Mutating a nanobody against Aspergillus eIF4E

The target is translation initiation factor eIF4E from Aspergillus: MSVPKLHVNDQSPIRDDNSPTQKATESPSSSTRKSLHQNILGKLRPLPLQYHWTVWYDKHSESTEYDNRLYVLHEDVADIATFYRVYNNYPWDKIRLRDSVHIFRKGVRPVWEDPENLKGGCWKFRVPKNKAQEFFHEIAILCMANEFQAALEKEHDHVLGVSTSVRFNSHMISVWNKMGANERSIKILERTIIDRLSPELRPTSSGSNSYFYKRHDENDGYQEAVAASVSH

The starting nanobody, numbered sequentially along its chain, is: QVQLQESGGGLVQAGGSLRLSCAASGTTVSKNDNGWYRQAPGKEREFVATISPEGTTDYADSVKGRFTISRDNAKNTVYLQMNSLKPEDTAVYYCAVDDIYGREKIYWGQGTQVTVSS

Each effect described here is computed from a predicted structure, and nothing is measured.

Can a mutant with isoleucine in place of Asn34 and histidine in place of Thr56 out-bind the starting nanobody?

Prediction: No, it falls short. Asn34 in CDR1 grazes the target's Phe168, and Thr56 in CDR2 grazes its Asn169. Neither replacement holds a steady contact, and binder Glu54 loses its salt bridge to target Arg126, which may contribute.

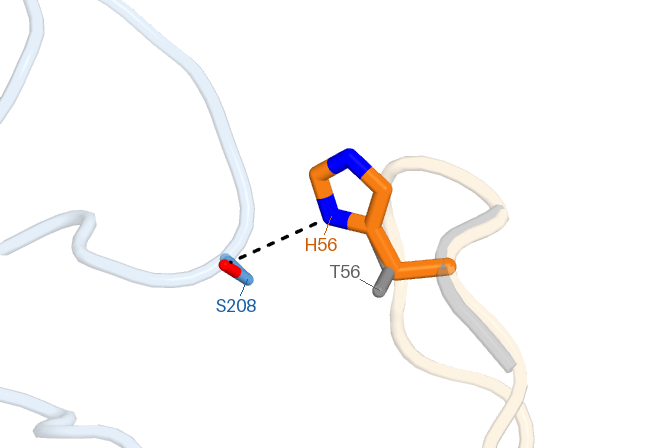
Histidine (orange) in place of Thr56 (gray, overlaid on the new pose), with target Ser208 (blue). Here and below, any dashes link polar atoms that lie close in one sampled model; only those that persist from model to model count as bonds in the text.

Does aspartate in place of Glu104 weaken the interaction?

Prediction: No, the interaction tightens. This CDR3 residue keeps its backbone hydrogen bond to target Arg98 and its salt bridge to Lys124, but swaps target Lys214 for Arg167 as a second partner. The shorter acid seems to fit this basic cluster better, although binder Arg103 loses its packing against target Asp220. This mutant becomes the parent sequence.

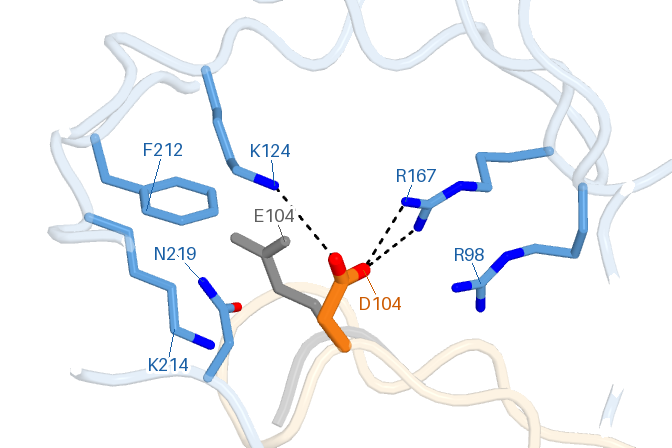
Aspartate in place of Glu104, with target Arg98, Lys124, Arg167 and Lys214.

Would threonine in place of Gly35, with arginine in place of Thr56, count as affinity-maturing?

Prediction: No, the pair erodes affinity. Thr35 in CDR1 rests against target Phe168, but binder Thr50 stops doing so. Binder positions 50 and 56 both lose hydrogen bonds to target Asn169, and Asp58 loses its salt bridge to target Lys129. These losses probably outweigh the new packing.

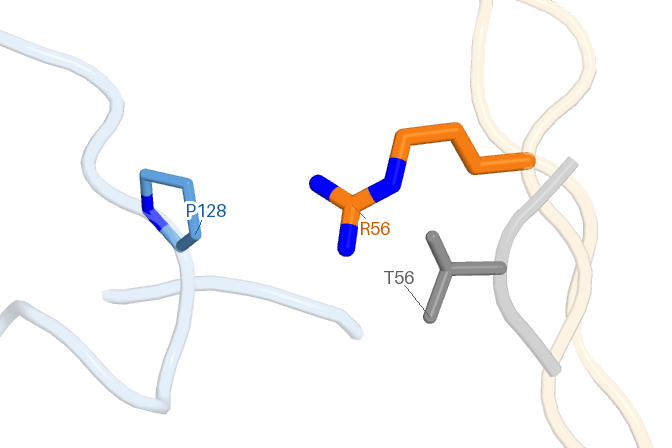
Arginine in place of Thr56, with target Pro128.

Can histidine in place of Gly35 and glutamate in place of Asp58 make a mutant that out-binds the parent sequence?

Prediction: No, it binds less well. His35 meets target Phe168, while Glu58 in CDR2 keeps the bridge to target Lys129 and reaches Asn169. However, the binder shifts, and its Asp33 and Ala96 come off Phe168. Both mutants that enlarge Gly35 displace other Phe168 contacts, suggesting crowding, though neither tests that position alone.

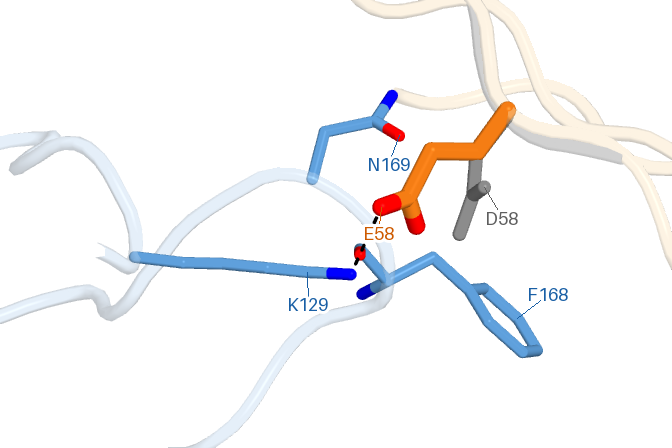
Glutamate in place of Asp58, overlaid, with target Lys129, Phe168 and Asn169.

Does phenylalanine in place of Asp98 weaken the interaction?

Prediction: Yes, severely. Asp98 in CDR3 forms salt bridges with the target's Arg98 and Arg167 and lies against Phe168. With phenylalanine, the binder cannot be placed confidently, so its contacts are unknown. A bulky, neutral ring is presumably a poor substitute for an acid beside two arginines.

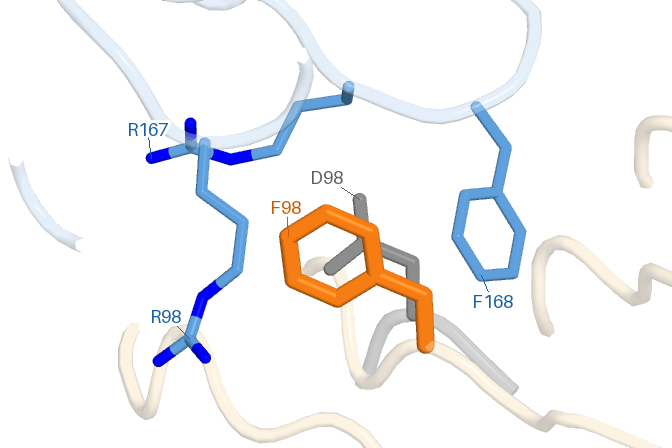
Phenylalanine in place of Asp98, with target Arg98, Arg167 and Phe168.

Would phenylalanine in place of Val97, with proline in place of Asp104, mature affinity?

Prediction: No, affinity declines. Position 97 in CDR3 only brushes target Phe168 with either side chain. Pro104 retains the backbone hydrogen bond to target Arg98 but has no charge to pair with Lys124 and Arg167, a likely cost. Binder Ile100 also slips off target Phe212.

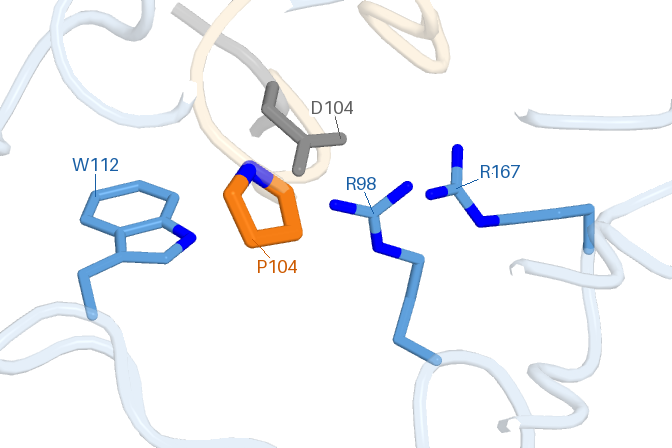
Proline in place of Asp104, overlaid, with target Arg98, Trp112 and Arg167.

Can a mutant with asparagine in place of Asp58 and phenylalanine in place of Ile100 out-bind the parent sequence?

Prediction: Yes, it can. Asn58 trades the salt bridge with target Lys129 for a hydrogen bond to Asn169, while binder Thr56 loses its own bond to that residue. Phe100 in CDR3 sits against target Arg126, Met172 and Phe212, as isoleucine does, and may cover them more fully. Either mutation could be responsible, and both join the parent sequence.

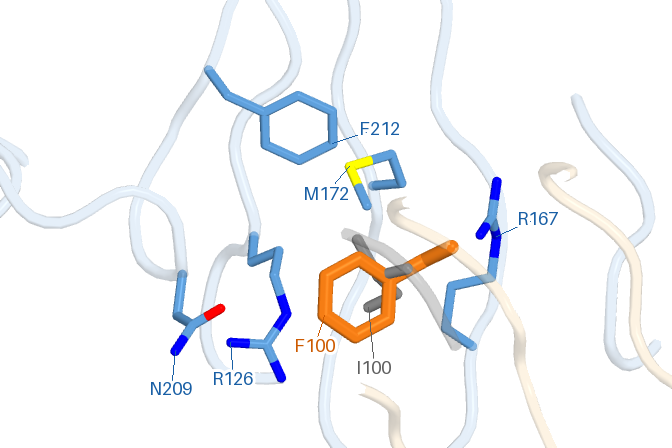
Phenylalanine in place of Ile100, with target Arg126, Met172 and Phe212.

Do lysine in place of Asn58 and methionine in place of Ile106 weaken the interaction?

Prediction: Yes, by a wide margin. Lys58 gives up the hydrogen bond to target Asn169 and brings a positive charge near target Lys129, where repulsion is plausible. Met106 in CDR3 keeps isoleucine's contacts with target Leu97, Arg98 and Phe168, though its greater flexibility could also carry a cost.

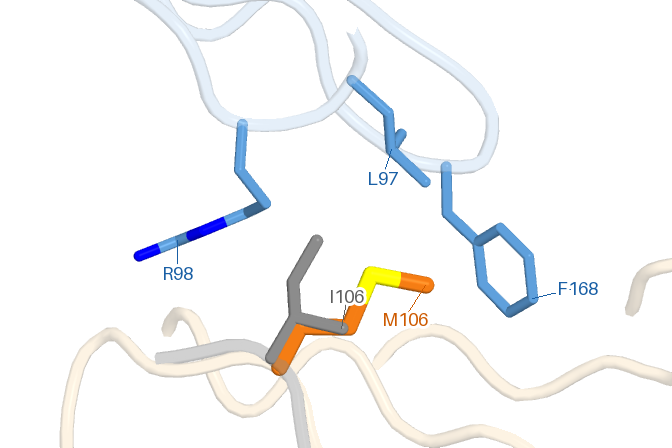
Methionine in place of Ile106, with target Leu97, Arg98 and Phe168.

Would asparagine in place of Asp98, with histidine in place of Asp104, be an affinity-maturing change?

Prediction: No, it erodes affinity sharply. In the parent sequence, these two acids between them engage target Arg98, Lys124 and Arg167. The mutant has no reliable modelled placement, but removing both negative charges probably leaves that basic cluster short of partners.

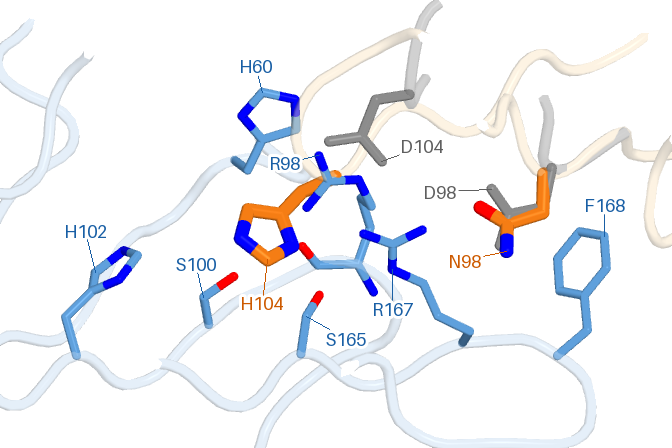
Asparagine in place of Asp98 and histidine in place of Asp104, overlaid on the earlier pose, with target Arg98, Arg167 and Phe168.

Can a mutant with glutamate in place of Asp33 out-bind the parent sequence?

Prediction: No, it roughly ties. This CDR1 position stays against target Phe168 but loses its salt bridge to Arg126. Binder Pro53 gains packing against that arginine, perhaps compensating. The parent sequence keeps Asp33.

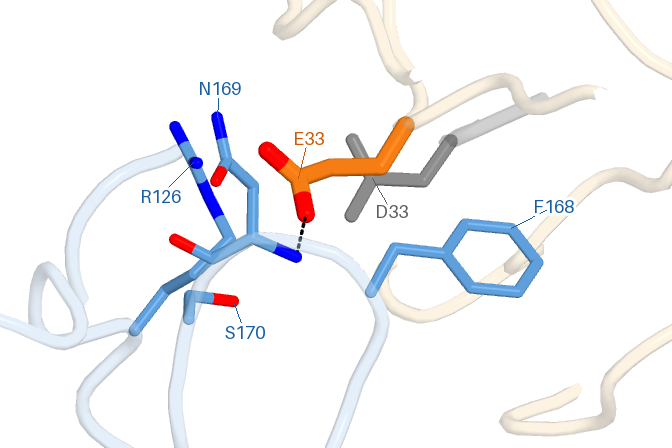
Glutamate in place of Asp33, with target Arg126, Phe168, Asn169 and Ser170.

Do leucine in place of Ile51 and alanine in place of Phe100 weaken the interaction?

Prediction: Yes, they weaken it greatly. Leu51 in CDR2 loses only a glancing contact with target Asn169. Ala100 scarcely reaches target Arg126, Met172 and Phe212, where the ring fits closely. That lost packing is the likelier cause, although the two mutations are not separated.

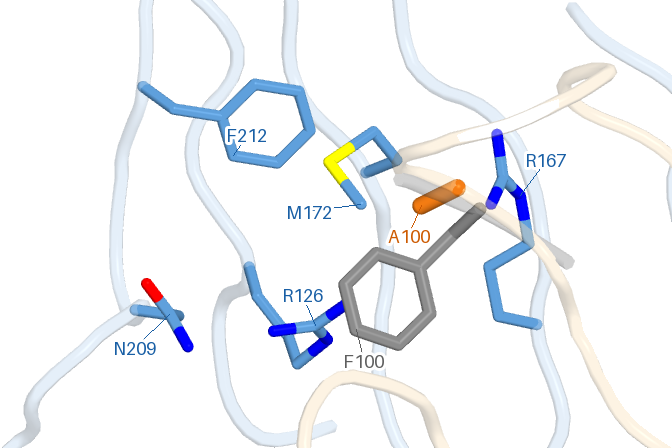
Alanine in place of Phe100, with target Arg126, Met172 and Phe212.

Would asparagine in place of Gly102, with serine in place of Arg103, mature affinity?

Prediction: Yes, affinity improves. In CDR3, position 102 exchanges a backbone hydrogen bond to target Lys214 for one joining its backbone to that of target Asp220. Ser103 only skims Asp220, giving up arginine's salt bridge, while binder Tyr101 gains packing against Lys214. The loop may simply settle better this way. Both mutations are carried forward.

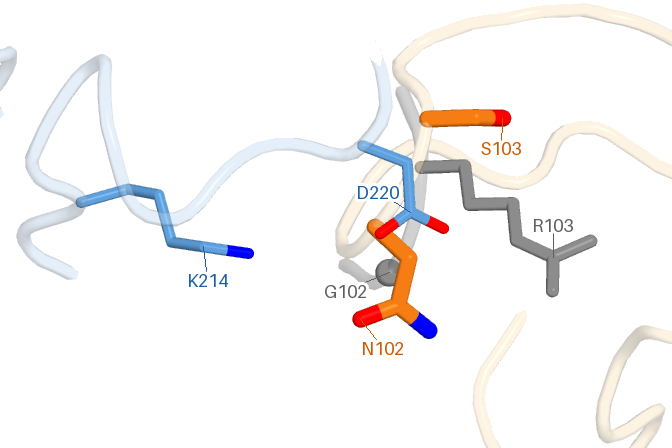
Asparagine in place of Gly102 and serine in place of Arg103, with target Lys214 and Asp220.

Can a mutant with isoleucine in place of Lys31 and leucine in place of Asn34 out-bind the parent sequence?

Prediction: No, it falls far short. In CDR1, Ile31 gains a faint contact with target Asn209, and Leu34 grazes target Phe168 just as asparagine does. Target Lys214 loses its packing with binder Tyr101 but gains a hydrogen bond with the backbone of binder Asn102. These modest changes do not explain so large a drop.

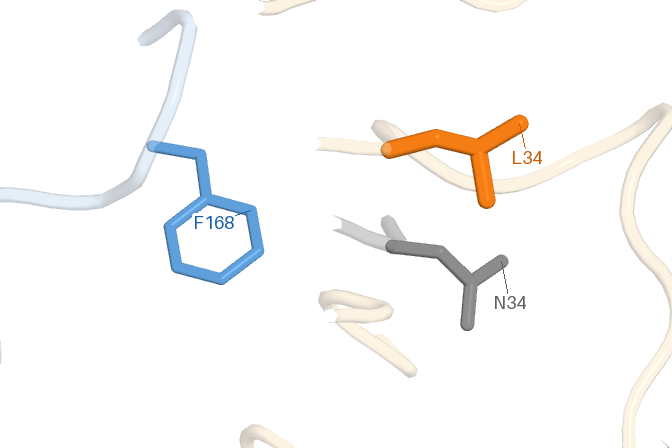
Leucine in place of Asn34, with target Phe168.

Do phenylalanine in place of Asn32 and glutamate in place of Asp33 weaken the interaction?

Prediction: No, it tightens. Position 32 has no lasting target contact before or after. Glu33 keeps aspartate's contacts with target Arg126 and Phe168, and adds hydrogen bonds to Ser170 and the backbone of Phe168 and Asn169. Binder Glu44 also gains a salt bridge to target Arg96. Because Glu33 alone ties in an earlier parent sequence, Phe32 may help position it, though the intervening CDR3 mutations could matter too. Both mutations are kept.

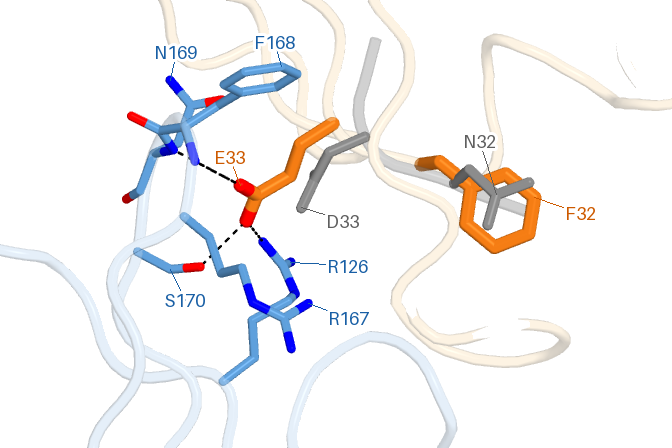
Phenylalanine in place of Asn32 and glutamate in place of Asp33, with target Arg126, Phe168, Asn169 and Ser170.

This last mutant is the best overall, with a confidently modelled interface and far better predicted binding than the start. It carries Phe32, Glu33, Asn58, Phe100, Asn102, Ser103 and Asp104: QVQLQESGGGLVQAGGSLRLSCAASGTTVSKFENGWYRQAPGKEREFVATISPEGTTNYADSVKGRFTISRDNAKNTVYLQMNSLKPEDTAVYYCAVDDFYNSDKIYWGQGTQVTVSS

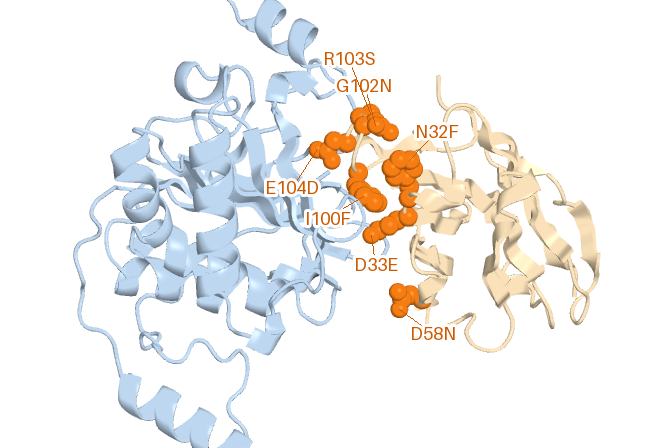
The final complex, with the target pale blue, the binder pale orange and the mutated side chains as orange spheres.

The predictions favor a binder that brings acids to this target's basic residues: Asp98 for target Arg167, the short Asp104 for target Arg98, Lys124 and Arg167, and Glu33 and Glu54 for target Arg126. They also favor a large hydrophobic side chain at binder position 100, against target Met172 and Phe212, with binder Tyr37 and Ile106 covering target Leu97 and Phe168. Hydrogen bonds from binder Glu33 and Thr50 complete the grip on the target loop around Asn169.

The predictions disfavor removing the acids at binder positions 98 and 104, shrinking Phe100, enlarging Gly35, making Asn34 hydrophobic or putting a positive charge at position 58. Most of these cautions come from paired mutations, and only the loss of Asp98 is also tested alone.